# Nanobody substitutions at a helix and loop of a phage DNA-binding protein

A protein surface that mixes exposed hydrophobic side chains with polar groups poses a twofold problem: a binder must cover the former while replacing the hydrogen bonds that the latter make with water. Such a site, at the end of a helix and along the following loop, was examined on a DNA-binding protein from an unclassified Caudoviricetes phage. All structures and binding outcomes here were computed, and none was measured experimentally.

Target sequence (possibly a single domain): MAQKHTPTKAGNNLNQMRIMAGHTQQSLADAAGVSQKTISAIETGRIPFPTIQTAFSLAQALDCEPDDFMEFTFKKKPKTSTKLSSLKKKLSK

Starting nanobody: QVQLVESGGGSVQAGGSLRLSCAASGSTSGILAMGWYRQAPGKQRELVAAILSAGETYYADFVKGRFTISRDNAKNTVYLQMNSLKPEDTAVYYCKATKRVSPGSTRRDHYWGQGTQVTVSS

Predicted structure:
């Protein structure tokens, strides 16, 4: 727990979306029904893979999709990023 | 309800500096965060930097060290100091604000400025 960790893409995305959504770690924790320590652990990389339940709770609180902070391991992206832009616009706005 | 007005864009040579400003007006009570996005032609809009009203900041990996976001809470204005500009920074820069819908609400509304062009020549 006290060891250094490298932030993951999921953790960086969560940090980005949380701040632009206007949340402190504590206020997001309250909105998502998770602990502030869990959010900190995800953002710093101590928890590199949040559980599916945690990812959905955070996505609901941030009005975004869980995919925004989970790795795409199989899903093929469109040749253009039009789909992703539409989802980002919906989630980010 | 909220109007965002960007200023400070323009053309500079590589290595130069610009300072962007975004002033929020209208129903600004309840603004929780403000930030800067950019969009180059043919590319997706991307977050550059953001700041919570409580002071916590975010910088995208590609701009850390060169740009600094700051906020004047009394004026509901955020600034982006952009140093060591590169041609890759050429884009329209948009201000975004996140506001709670009403006191006590957990819902957020988002507001965008019209954008300001930044052009960096090599």
């Amino acid at each position: 727990m006290a060891q250094k960790h490298t932030p993951t893409k999921a953790g960086n995305n969560l940090n980005q979306m949380r701040i632009m959504a206007g949340h402190t770690q504590q206020s997001l924790a309250d909105a998502a029904g998770v602990s502030q320590k869990t959010i900190s652990a995800i953002e710093t990389g101590r928890i590199p893979f949040p559980t599916i339940q945690t990812a959905f709770s955070l996505a609901q609180a941030l009005d975004c999709e869980p995919d925004d902070f989970m790795e795409f391991t199989f899903k093929k992206k469109p040749k253009t990023s039009t789909k992703l832009s539409s989802l980002k616009k919906k989630l980010s706005k | 309800q909220v109007q965002l007005v960007e200023s400070g864009g323009g053309s500079v040579q590589a290595g130069g500096s610009l300072r962007l400003s975004c002033a929020a007006s209208g129903s600004t009570s309840g603004i929780l965060a403000m930030g800067w996005y950019r969009q180059a032609p043919g590319k997706q809009r991307e977050l550059v930097a953001a700041i919570l009203s409580a002071g916590e900041t975010y910088y995208a990996d590609f701009v850390k060290g060169r740009f600094t976001i700051s906020r004047d809470n009394a004026k509901n204005t955020v600034y982006l100091q952009m140093n060591s500009l590169k041609p890759e920074d050429t884009a329209v820069y948009y201000c975004k604000a996140t506001k709670r819908v009403s006191p006590g609400s957990t819902r957020r509304d988002h507001y965008w400025g019209q954008g300001t062009q930044v052009t960096v020549s090599s």

Residues were numbered sequentially along each chain, without an antibody numbering scheme. Each variant was compared with the parent sequence, the best design up to that point.

## The CDRs around the end of the helix

The nanobody substitution L52→F, in CDR2, was expected to reduce affinity sharply. Leucine had lain against target I19, G22, H23 and T24, whereas the variant could not be placed reliably. A rigid aromatic ring may fit poorly where the helix turns into the loop.

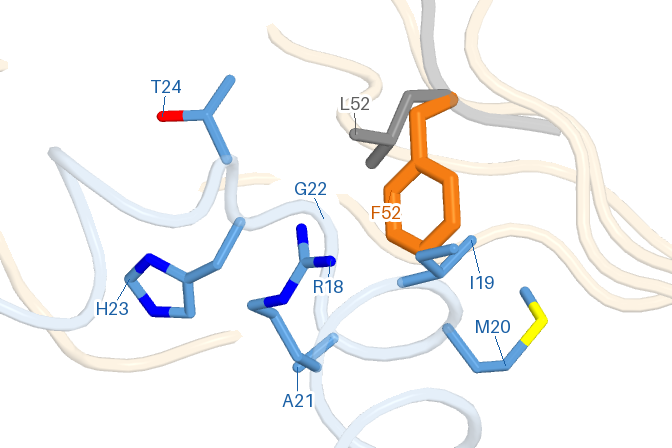
L52→F laid onto the earlier pose beside target R18 through T24, with the old side chain gray, the new one orange and target residues blue. These views use one predicted model apiece and draw its polar contacts as dashes; some don't hold up in repeat predictions, and the text doesn't count them.

Pairing L32→M in CDR1 with K96→S in CDR3 gave what was expected to be a much weaker binder. L32 had rested on target G22, and K96 on target M20. Serine lacks lysine's long aliphatic stem, but no dependable complex emerged, and the two effects could not be separated.

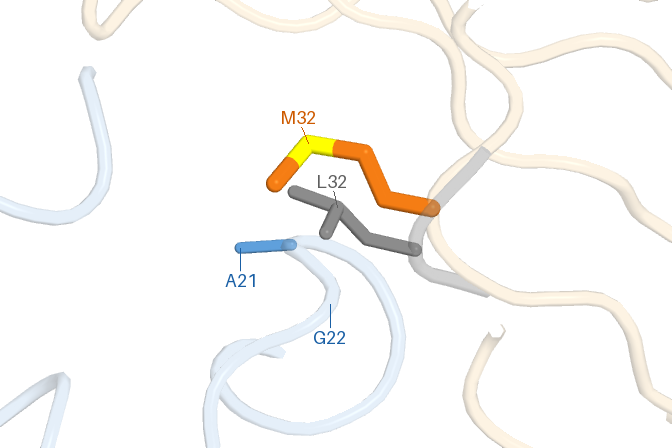
L32→M beside target A21 and G22.

R108→N with H110→R, both in CDR3, was also expected to reduce affinity greatly. R108 had hydrogen-bonded to the target's A21 backbone and H23, also packing on the latter, while H110 only grazed target M20. The variant's pose was uncertain, although asparagine plausibly lacked the reach for arginine's bonds.

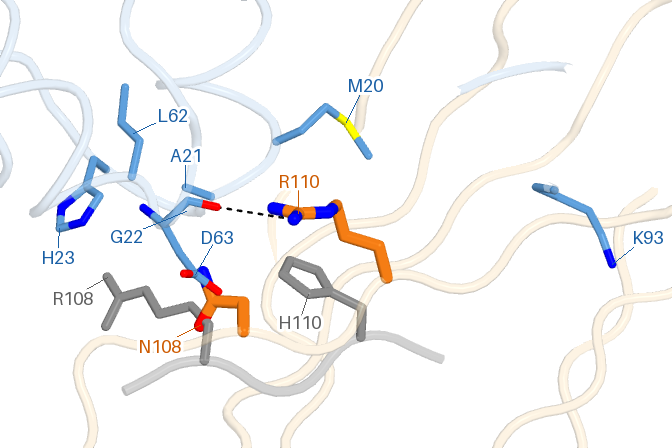
R108→N and H110→R with target M20 through H23, L62, D63 and K93.

The CDR2 pair A50→G and T57→I was expected to enhance affinity, and both entered the parent sequence. Alanine had packed on target M20; glycine only skimmed I19 and M20, and position 57 stayed marginal to target I19. Nanobody T98 gained packing on M20. Removing a methyl group may have let that methionine settle differently, but neither substitution was tested alone.

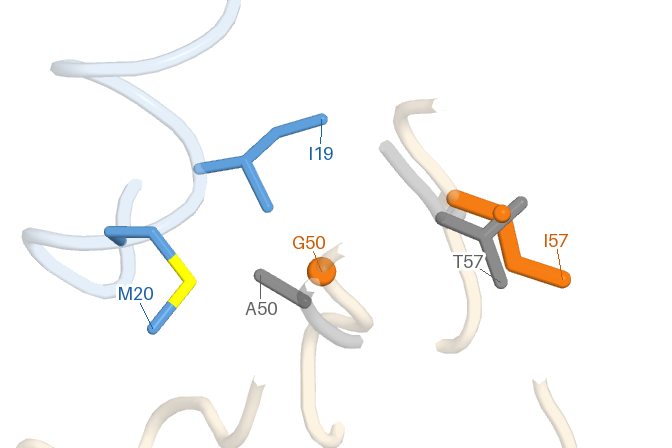
A50→G and T57→I near target I19 and M20.

## CDR3 beside the target's methionine and loop

With R108→L alone, the nanobody was expected to be a weaker binder. Leucine packed on target A21 but could not reproduce arginine's hydrogen bonds to the A21 backbone and H23. Polar contacts therefore appeared more valuable here than nonpolar packing.

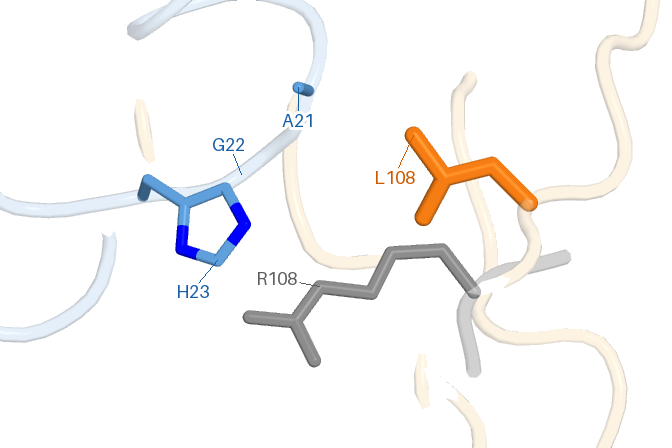
R108→L beside target A21, G22 and H23.

K96→H was expected to reduce affinity. Lysine had packed on target M20, which histidine scarcely reached, and nanobody A33 and T98 also lost their packing on it. A shorter, stiffer side chain probably served this part of the pocket less well.

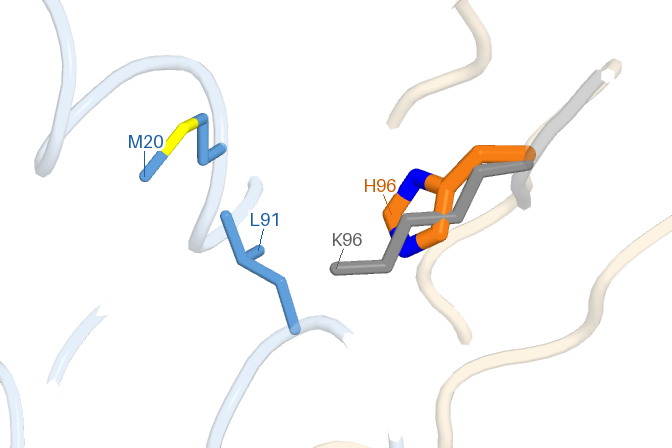
K96→H near target M20 and L91, with the old binder laid onto the new pose.

Lower affinity was likewise expected from H110→K. Histidine's light touch on target M20 gave way to no persistent contact. Nanobody Y58 lost a hydrogen bond to target Q16, and T98 its packing on M20, suggesting that this peripheral position acted indirectly.

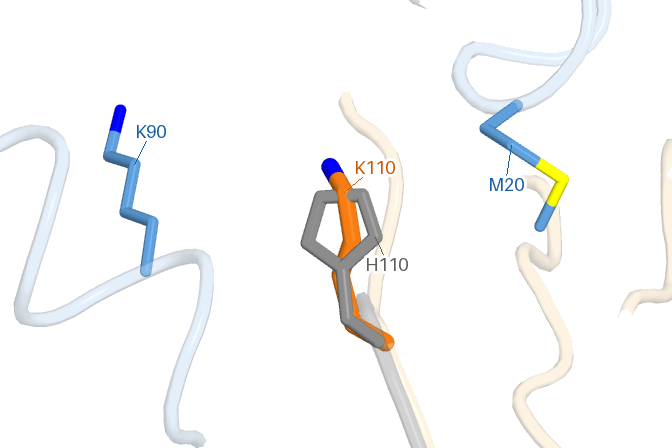
H110→K near target M20 and K90.

## The helix face and the adjoining loop

Combining L32→M with Y58→T in CDR2 produced what was expected to be a stronger binder, which became the parent sequence. Methionine kept leucine's packing on target G22. Tyrosine had packed on target N15, Q16 and I19 and hydrogen-bonded to Q16; threonine bonded to N15 instead and still packed on Q16 and I19, although nanobody T98 lost its packing on target M20. Threonine's hydroxyl and methyl may suit this mixed surface, but the gain belonged to the pair. The tolerance of M32 here also pointed toward K96→S as the earlier liability, albeit in a different parent.

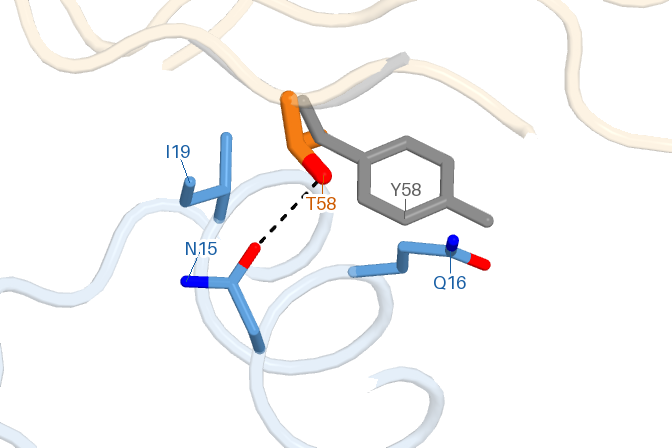
Y58→T beside target N15, Q16 and I19, with the old binder laid onto the new pose.

A33→Y in CDR1, together with R108→L, was expected to reduce affinity. Tyrosine extended alanine's contact with target M20 to I19 and G22, while leucine gave up arginine's hydrogen bonds and only brushed target A21. The nanobody shifted, its Y37 and Q44 meeting target S92 and K89, and its T58 switching its hydrogen bond from target N15 to Q16. Nanobody M32 and Y37 lost their packing on target G22 and M20, respectively.

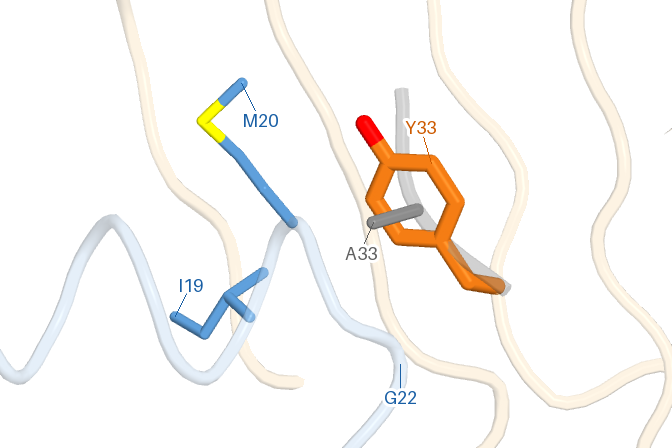
A33→Y beside target I19, M20 and G22.

On its own in this parent, R108→L was again expected to yield a weaker binder. Packing on target A21 replaced the hydrogen bonds, and the pose moved. The preceding decline and shift therefore could not be assigned specifically to the tyrosine.

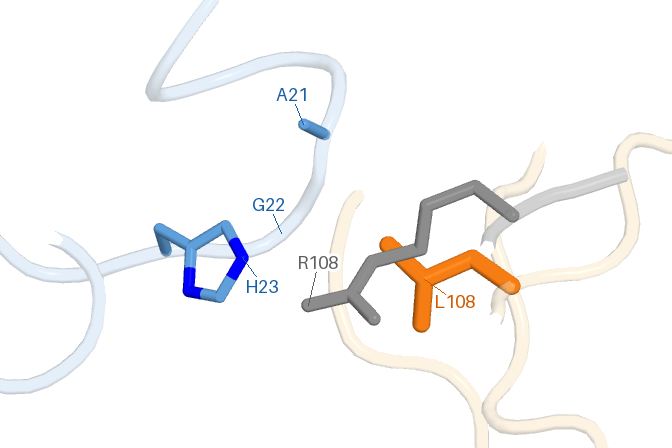
R108→L with target A21, G22 and H23.

A large loss of affinity was expected for T58→G with Y111→S in CDR3, and no reliable pose was found. Glycine removed the side chain that had bonded to target N15 and packed on Q16 and I19. Y111 had made no lasting target contact, though it may have supported the nanobody's own loop.

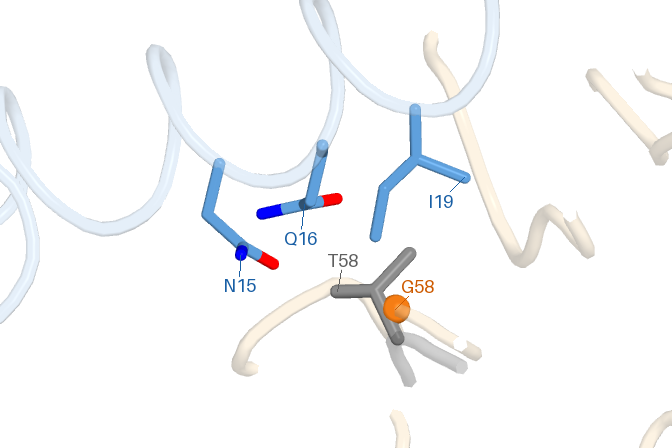
T58→G beside target N15, Q16 and I19.

## CDR1 and CDR2 over the helix–loop junction

The CDR2 variant carrying L52→V and Y59→V was expected to be a far weaker binder, with no well-defined complex. Valine may have been too short to span target I19 and G22 through T24 as leucine had. Y59 had bonded to target Q16 through its backbone, which a β-branched replacement might have repositioned.

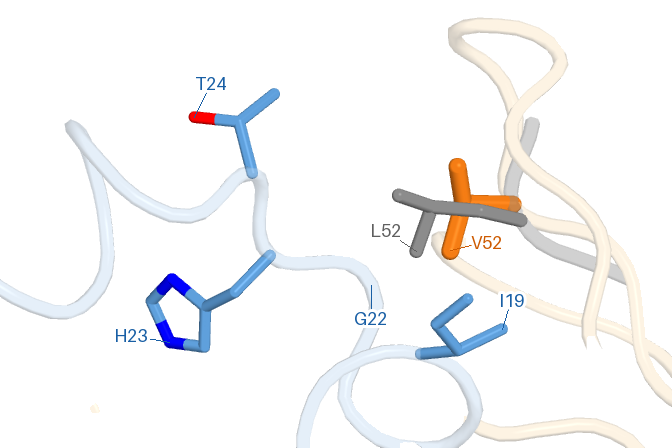
L52→V beside target I19, G22, H23 and T24.

G35→S in CDR1 plus A54→V in CDR2 was expected to reduce affinity markedly. Serine lost glycine's faint contact with target M20, and valine, like alanine, only grazed target T24. Nanobody A33 stopped packing on M20, and T98 lost both its bond to the M20 backbone and its packing on target A21. New contacts from nanobody T106 to target A31, and from R108 to the target's G22 backbone, apparently did not compensate.

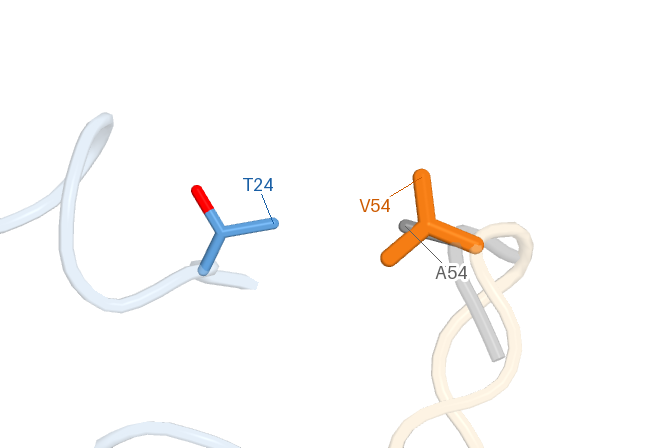
A54→V near target T24, with the old binder laid onto the new pose.

Introducing M34→Y in CDR1 and L52→Y gave what was expected to be a much weaker binder, which could not be positioned with confidence. Tyrosine replaced leucine's fit against the junction with another aromatic ring, echoing the phenylalanine result. M34 had hardly contacted target M20, but this position usually faces the nanobody core, where added bulk could also have been costly.

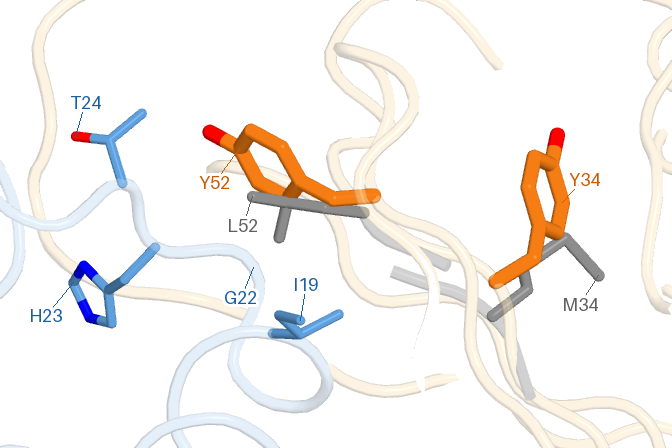
L52→Y and M34→Y with target I19, G22, H23 and T24.

For A33→L with R108→N, affinity was expected to fall steeply, and the binding mode was unresolved. Leucine may have crowded target M20, where alanine had packed, while asparagine may have fallen short of arginine's partners, the target's A21 backbone and H23.

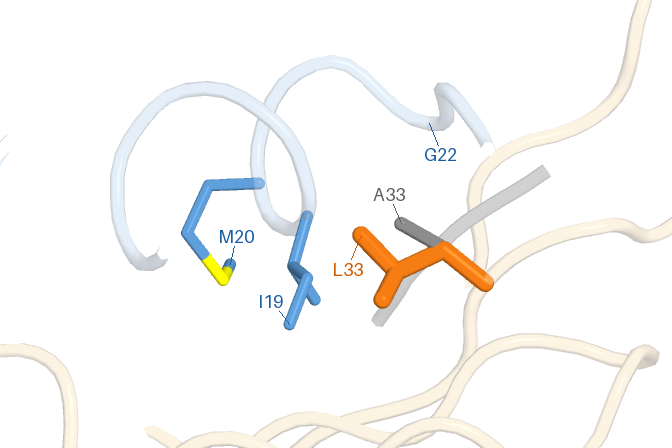
A33→L beside target I19, M20 and G22.

A33→G alone was expected to enhance affinity and was carried into the parent sequence. Glycine made no lasting target contact, giving up alanine's packing on target M20. However, nanobody T58 now packed on M20, K96 bonded to its backbone, and framework D61 bonded to target Q16. Nanobody T98 and R108 lost their bonds to the target's M20 and A21 backbones, respectively. The extra room probably allowed the helix to seat more favorably.

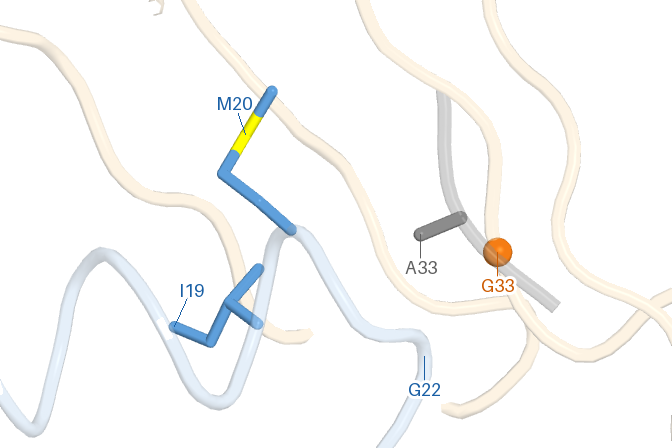
A33→G beside target I19, M20 and G22.

The CDR2 substitutions I51→P and L52→F were expected to reduce affinity severely and left no trustworthy pose. I51 had only skimmed target I19, but proline could have distorted its strand. Phenylalanine again displaced the leucine at the junction, a change that had been unfavorable by itself.

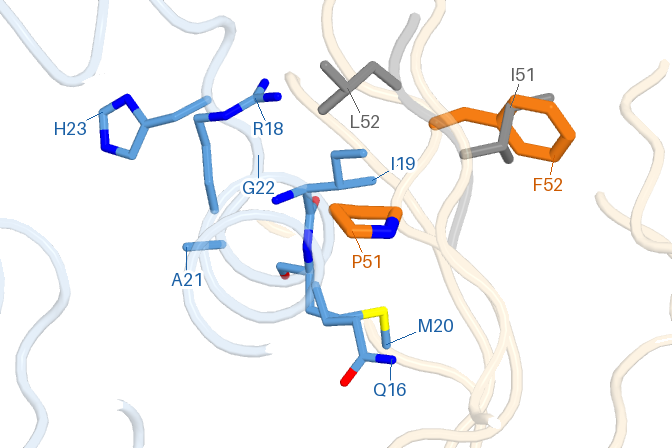
L52→F and I51→P laid onto the earlier pose, with target Q16 and R18 through H23.

## The assembled interface

The best design carried L32→M, A33→G, A50→G, T57→I and Y58→T. It was expected to be a much stronger binder than the starting nanobody, and its interface was modelled with confidence.

Final nanobody: QVQLVESGGGSVQAGGSLRLSCAASGSTSGIMGMGWYRQAPGKQRELVAGILSAGEITYADFVKGRFTISRDNAKNTVYLQMNSLKPEDTAVYYCKATKRVSPGSTRRDHYWGQGTQVTVSS

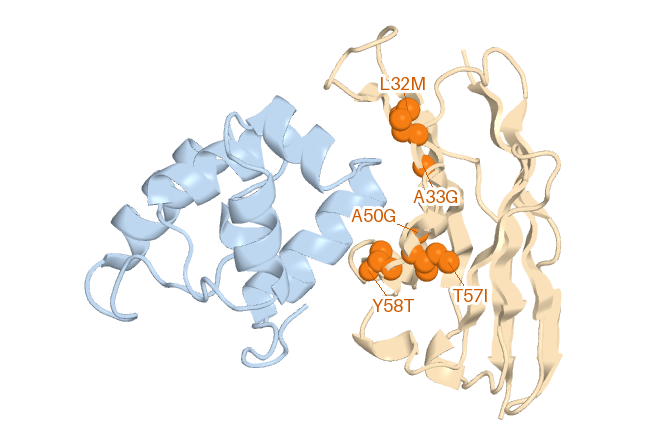
The final complex, with the target pale blue, the nanobody pale orange and side chains that differ from the start as orange spheres.

The predictions favored a roomy pocket for target M20, lined by nanobody Y37, L47 and T58, with glycine at 33 and, in combination with I57, at 50. They favored leucine at 52 across target I19 and G22 through T24, with a flexible hydrophobic residue at 32 over G22.

Around this core, the preferred nanobody side chains were polar. The long K96 reached the target's M20 backbone, and R108 bonded to the target's G22 backbone and S27 while packing on H23. The compact T58 bonded to target N15, while D61 and the Y59 backbone engaged target Q16. Nanobody E56 formed a salt bridge with target R18, despite lying near the like-charged target E43.

The predictions argued against phenylalanine at nanobody position 52, histidine at 96, leucine at 108 and lysine at 110. Less certainly, because the evidence came from paired substitutions, they also disfavored tyrosine or valine at 52, added bulk at 33 through 35, and removal of the side chain at 58.